# Reading a nanobody's interface with a macro domain

The starting design is a 118-residue nanobody set against a macro domain-containing protein from Anaerolineaceae. All structures and changes in binding described here come from computation, and none is measured.

Target sequence: MSQCIRSTNLSPQASLEICQGDITLEAVDAVVNAANAHLIHGGGVAAAIARRAGLPLDKESREWVQQHGPVTHTAPALTSAGAMPARYVIHAVGPIWGEGSEEPRLAETIHAVLALASQNGFASLAFPAISTGIYGFPKQLAAPIFFNTIQSYFTAEPESSIKLVRIVLYDQATLDAFLGEFDRWTANR

Starting nanobody: EVQLVESGGGLVQPGGSLRLSCAASGYTFDTGMAGWYRQAPGKGREFVAAIDWYGITEYADSVKGRFTISRDNSKNTVYLQMNSLRAEDTAVYYCAADKGPLLEEVYWGQGTQVTVSS

Numbering runs sequentially along each chain, with no antibody scheme.

The nanobody sits mainly on target loops. Its CDR2 lies along the target's Ile40 to Gly42, while Met33 of CDR1 rests between the target's Gly43 and Ile134. From the framework, Tyr37 hydrogen-bonds to the target backbone at Ile134 and Gly136, and Phe47 meets the target's Ile96 and Trp97. CDR3 stretches from the target's Gly44 across to Tyr170, Asp171 and the helix beyond. Each change below is made in the nanobody and judged against the current lead, initially this design.

## 1. D52L

Asp52 of CDR2 lies against the target's Gly42. With D52L, the complex is predicted to form far less readily, and the variant is dropped. The model finds no reliable placement for it. Leucine is larger and cannot hydrogen-bond through its side chain, so it probably suits this exposed backbone poorly.

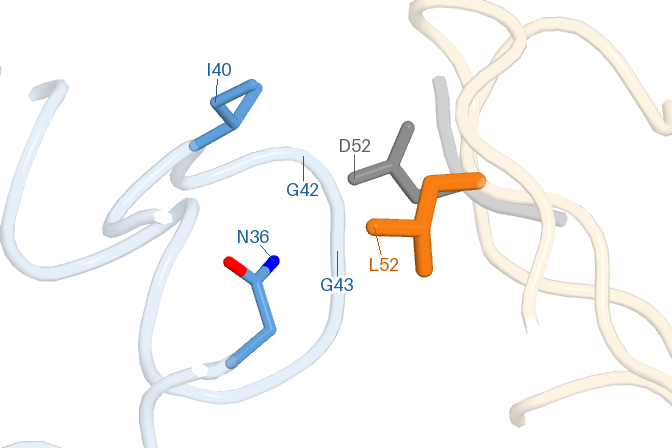
D52L near the target's Ile40, Gly42 and Gly43, with the old side chain gray, the new one orange and target residues blue. Throughout, dashed lines are the polar contacts of just the one model drawn; some don't hold up in repeat predictions, and the text doesn't count them.

## 2. M33Q

Met33 touches the target's Gly43 and Ile134. After M33Q, the predicted hold is about the same, so methionine stays. Gln33 reaches the same residues, although the backbone hydrogen bond from the nanobody's Phe47 to the target's Trp97 disappears. A flexible side chain of similar length seems to serve, even a polar one.

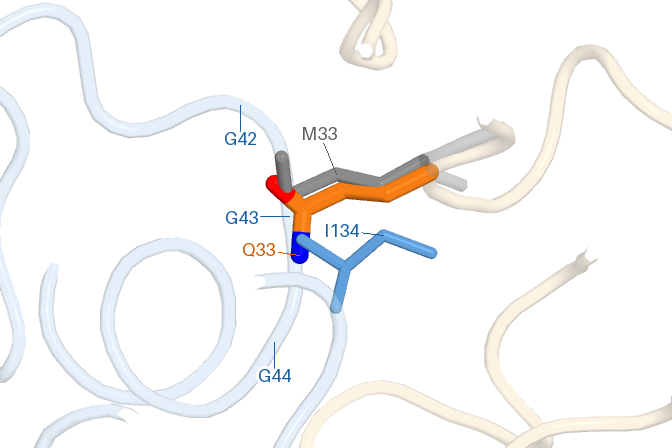
M33Q beside the target's Gly43 and Ile134.

## 3. D98Y

Asp98 of CDR3 hydrogen-bonds to the backbone of the target's Gly44. Against the current lead, D98Y computes as strongly negative for binding and is discarded. No dependable pose emerges. A bulky ring is probably a poor substitute for a carboxylate facing a glycine-rich loop.

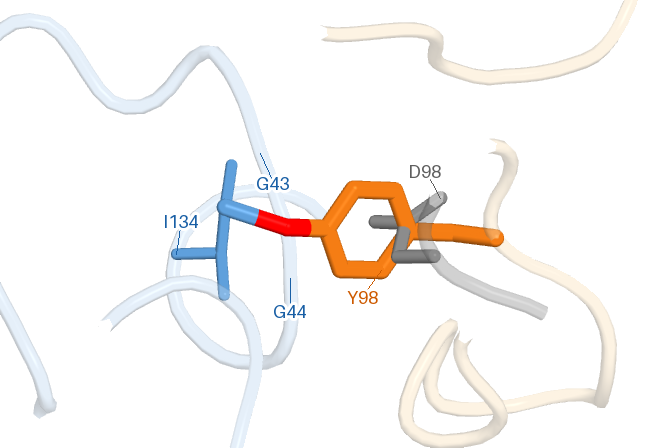
D98Y near the target's Gly43, Gly44 and Ile134.

## 4. D52T+V106L

Asp52 contacts the target's Gly42, and Val106 of CDR3 contacts its Ile134. For D52T+V106L, predicted binding worsens greatly, and neither change is kept. The pose is too uncertain to interpret. A second poor result on replacing Asp52 casts suspicion there, but the larger Leu106 could also contribute.

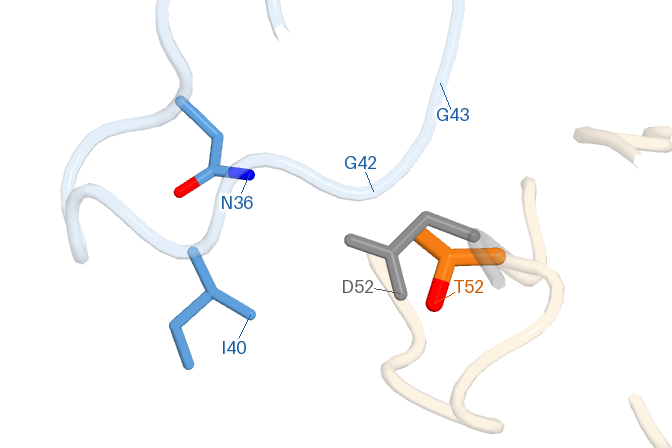
D52T near the target's Asn36, Ile40 and Gly42.

## 5. M33Q+D98P

Met33 sits against the target's Gly43 and Ile134, next to Asp98's bond with Gly44. With M33Q+D98P, the modelled complex forms less readily, so the lead stands. Again the placement is uncertain. Since M33Q alone is roughly neutral, proline is the likelier cause: it removes the carboxylate and constrains the base of CDR3.

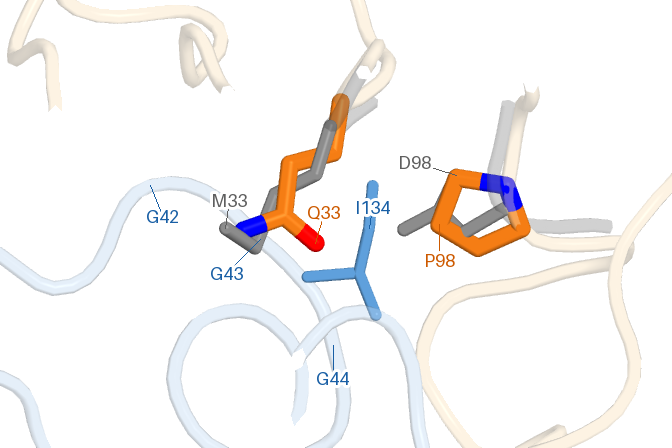
M33Q+D98P near the target's Gly43, Gly44 and Ile134.

## 6. L103V

Leu103 of CDR3 leans on the target's Tyr170 and Asp171. L103V gives a tighter predicted hold and becomes the current lead. Val103 keeps both neighbours, while the backbone bond between the nanobody's Phe47 and the target's Trp97 is lost. The contacts do not explain the gain, though a shorter side chain may fit more comfortably.

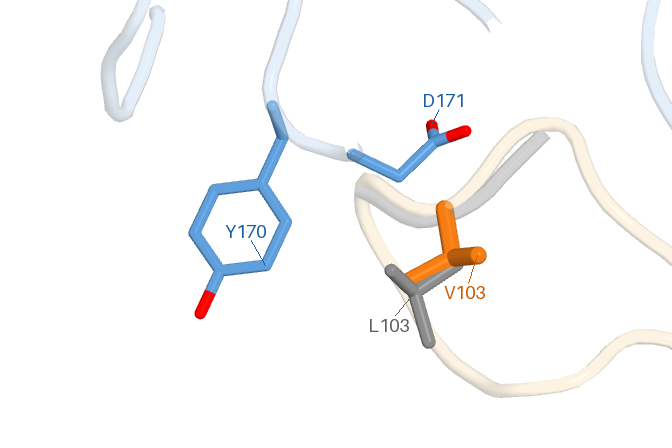
L103V beside the target's Tyr170 and Asp171.

## 7. A96K

Ala96, at the start of CDR3, only grazes the target's Ile134. The computed outcome of A96K is strongly negative, and alanine is retained. The model cannot settle on a binding mode. There may be too little room for a long, charged side chain beside that hydrophobic residue.

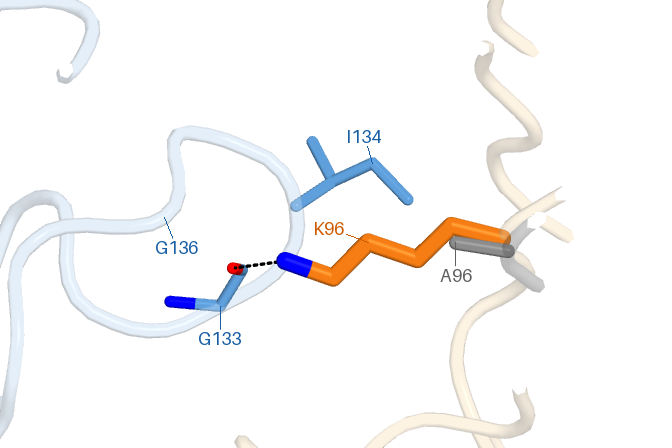
A96K near the target's Gly133, Ile134 and Gly136.

## 8. W53R+I56G

In CDR2, Trp53 touches the target's Gly42 and shares a backbone hydrogen bond with it, while Ile56 covers the target's Ile40. For W53R+I56G, predicted binding worsens, and the pair is set aside.

Arg53 preserves the Gly42 interactions, but Gly56 makes no lasting contact. Elsewhere, the nanobody's Asp98 regains a bond to Gly44 that has faded in the current lead, and its Asp61 approaches the target's like-charged Glu99. Uncovering Ile40 is a plausible cost, though the two changes cannot be separated.

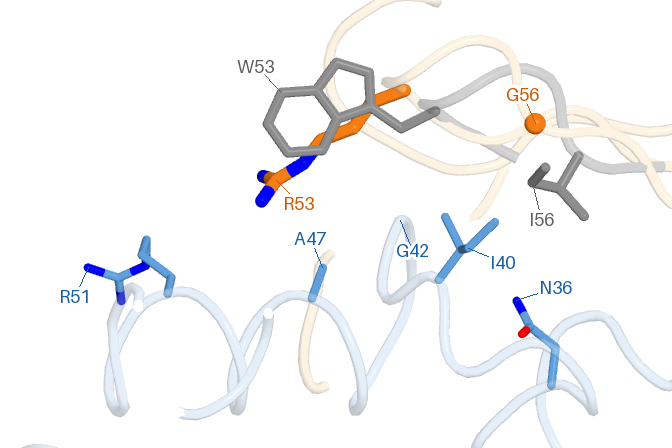
W53R+I56G near the target's Ile40, Gly42 and Arg51.

## 9. A97L+L102S

Ala97 brushes the target's Ile134, and Leu102 nestles among its Asp22, Ala48 and Tyr170. With A97L+L102S, the complex is expected to form far less readily, so both changes are dropped.

Leu97 still hardly reaches Ile134, and Ser102 retains only Tyr170. The nanobody's Asp98 bonds to Gly44 and its Glu105 meets Asp171, evidently without compensating. Serine probably leaves leucine's niche underfilled, although Leu97 might also disturb the loop.

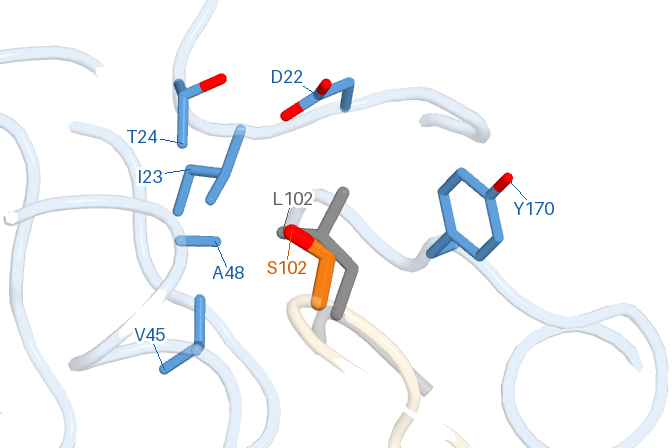
L102S among the target's Asp22, Ala48 and Tyr170.

## 10. I56Y

Ile56 touches only Ile40 on the target. I56Y tightens the predicted hold and joins L103V in the current lead.

Tyr56 keeps Ile40, extends to the target's Asn36 and His38, and hydrogen-bonds to His38. The nanobody's Glu58 also gains a hydrogen bond to the target's Tyr135, while its Asp61 draws near Glu99, a like charge. A broad ring with a polar tip seems well matched to this partly hydrophobic, partly polar patch.

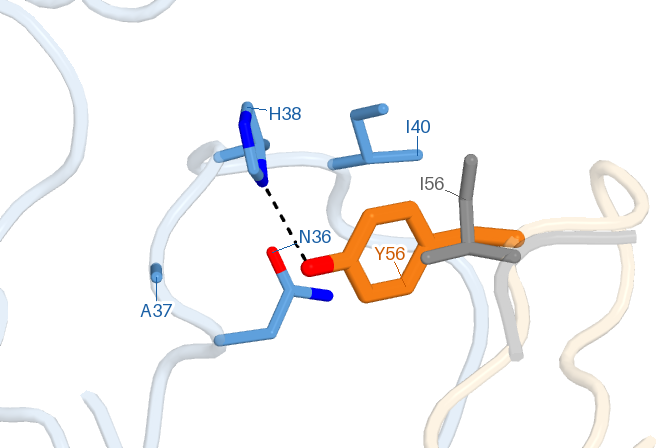
I56Y beside the target's Asn36, His38 and Ile40.

## 11. A96K+L102Y

Ala96 sits just within reach of the target's Ile134, and Leu102 contacts its Asp22, Ala48 and Tyr170. Against the current lead, A96K+L102Y computes as strongly negative and is not kept. No trustworthy pose results. A96K behaves this way alone, so we learn little about Tyr102.

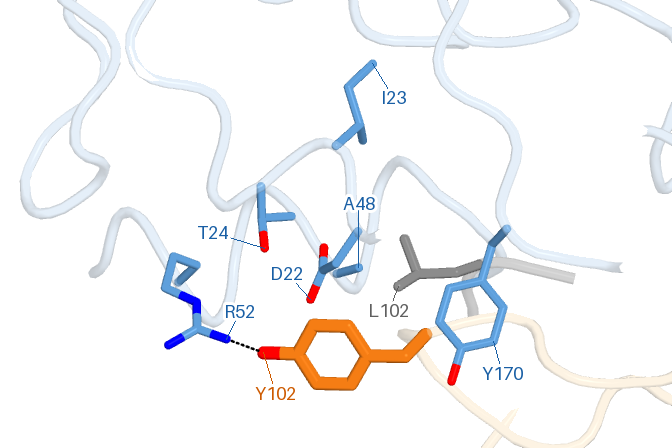
L102Y near the target's Asp22, Ala48 and Tyr170.

## 12. Y54V+L102F

Tyr54 of CDR2 spans the target's Ile40, His41 and Gly42, while Leu102 occupies its niche by Asp22, Ala48 and Tyr170. For Y54V+L102F, predicted binding worsens greatly, leaving the lead unchanged.

Val54 reaches only Gly42. Phe102 keeps leucine's neighbours and adds the target's Thr24 and Val45. Either the lost coverage at position 54 outweighs this, or the phenyl ring crowds the niche; the pair cannot tell us which.

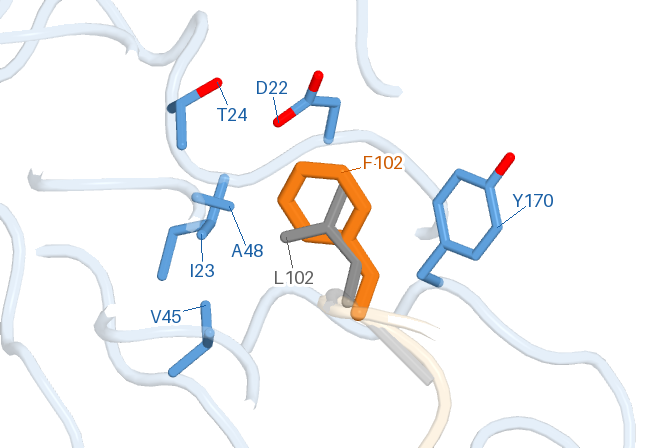
L102F among the target's Asp22, Thr24, Val45, Ala48 and Tyr170.

## 13. D98K

In the current lead, Asp98 makes only glancing contact with the target's Gly44 and Ile134. With D98K, the modelled complex forms less readily, and lysine is not adopted. Lys98 lies against Gly44 without a hydrogen bond, and the nanobody's Leu102 picks up the target's Val45. As the tyrosine and proline variants also suggest, this loop may prefer a carboxylate that can accept a bond from a backbone amide.

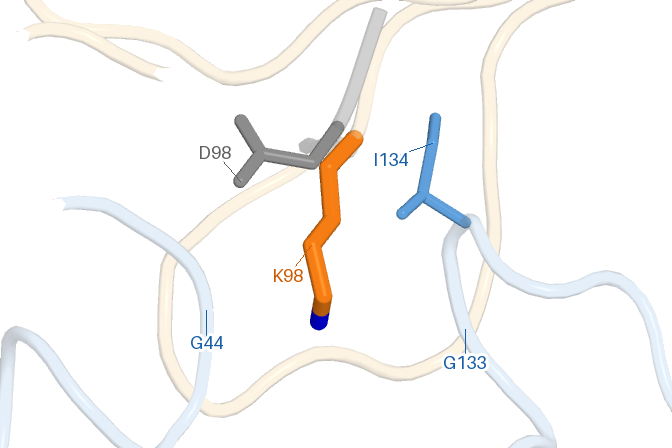
D98K near the target's Gly44, Gly133 and Ile134.

## 14. D98E+V103D

Asp98 skims the target's Gly44 and Ile134, and Val103 rests against its Tyr170 and Asp171. D98E+V103D gives a tighter predicted hold, and both changes enter the current lead.

Glu98 hydrogen-bonds to the Gly44 backbone, plausibly helped by its extra reach. Asp103 loses Tyr170 and sits against the target's Asp171, where like charges would ordinarily repel. The contacts make Glu98 the easier explanation, but neither change is tested alone.

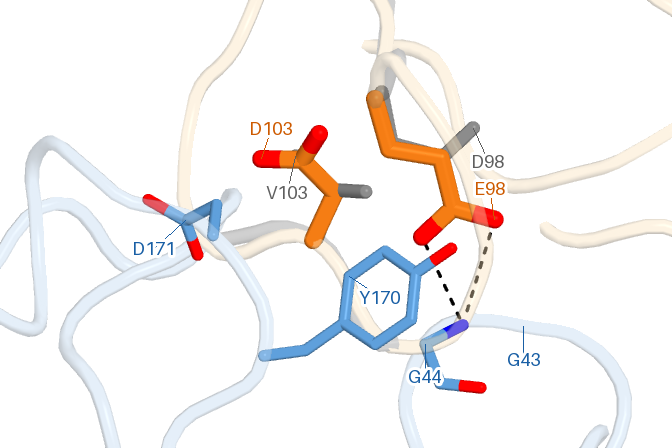
D98E+V103D beside the target's Gly44, Tyr170 and Asp171.

## 15. E58D+A96N

Glu58 of CDR2 hydrogen-bonds to the target's Tyr135, and Ala96 lightly touches its Ile134. For E58D+A96N, predicted binding holds about level, so the lead is retained.

Asp58 keeps the hydrogen bond and lies against the target's Ile96 and Tyr135, while Asn96 remains peripheral. The nanobody's Glu98 gains contact with Ile134, and its Glu104 loses some with Gly133. Both changes seem tolerated, though opposing effects could cancel.

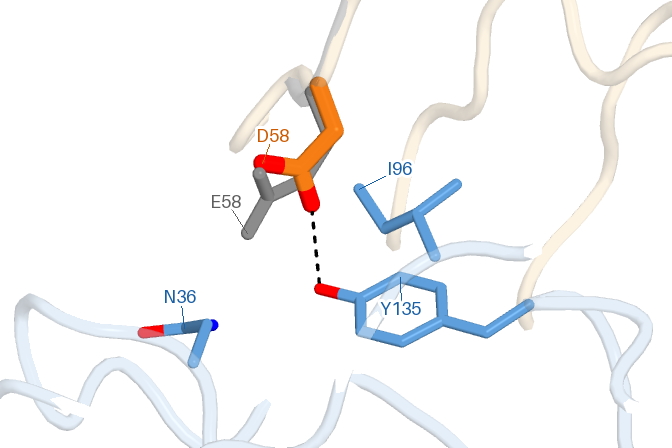
E58D near the target's Asn36, Ile96 and Tyr135.

## The resulting design

The best design is variant 14, which differs from the start by I56Y+D98E+L103D. It is predicted to bind far better than the starting nanobody, and its interface is modelled with confidence.

Final nanobody: EVQLVESGGGLVQPGGSLRLSCAASGYTFDTGMAGWYRQAPGKGREFVAAIDWYGYTEYADSVKGRFTISRDNSKNTVYLQMNSLRAEDTAVYYCAAEKGPLDEEVYWGQGTQVTVSS

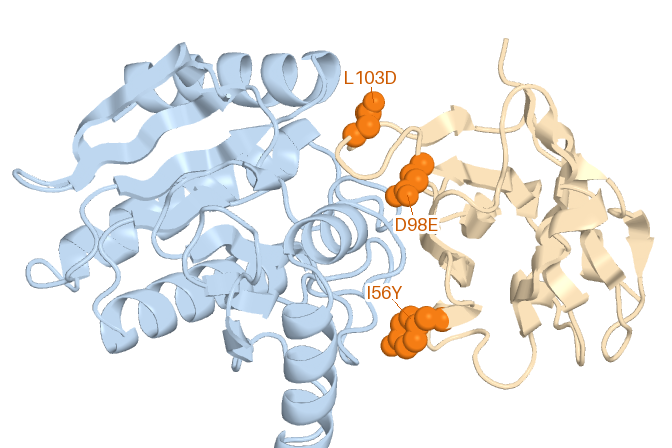
The whole final complex, with the target pale blue, the nanobody pale orange and side chains that differ from the start as orange spheres.

## What this target wants

The predictions favor a binder that covers the target's glycine-rich loop and hydrogen-bonds to its backbone. In the nanobody, Asp52 and the Trp53 backbone engage Gly42, and an acidic residue at 98, here glutamate, engages Gly44. Aromatic side chains suit the neighbouring surface: Tyr54 covers the target's Ile40 to Gly42, and Tyr56, the clearest single change in structural terms, adds Asn36 and His38.

Around the target's Gly133 to Gly136, the nanobody's Tyr37 and Glu104 bond to backbone, an acid at 58 bonds to Tyr135, and Met33 and Val106 flank Ile134. Further along, Pro101 bonds to the target's Val45 backbone, and Glu105 forms a salt bridge with its Lys139. Of these positions, only 33, 58 and 106 are varied. Leucine remains the best-supported choice at 102, although every replacement comes with another change, and position 103 appears to favor something shorter than leucine.

The predictions argue against leucine at 52, lysine at 96, and tyrosine, lysine or probably proline at 98. Less firmly, they discourage stripping bulk from 54, 56 or 102 and so leaving the target's surface uncovered.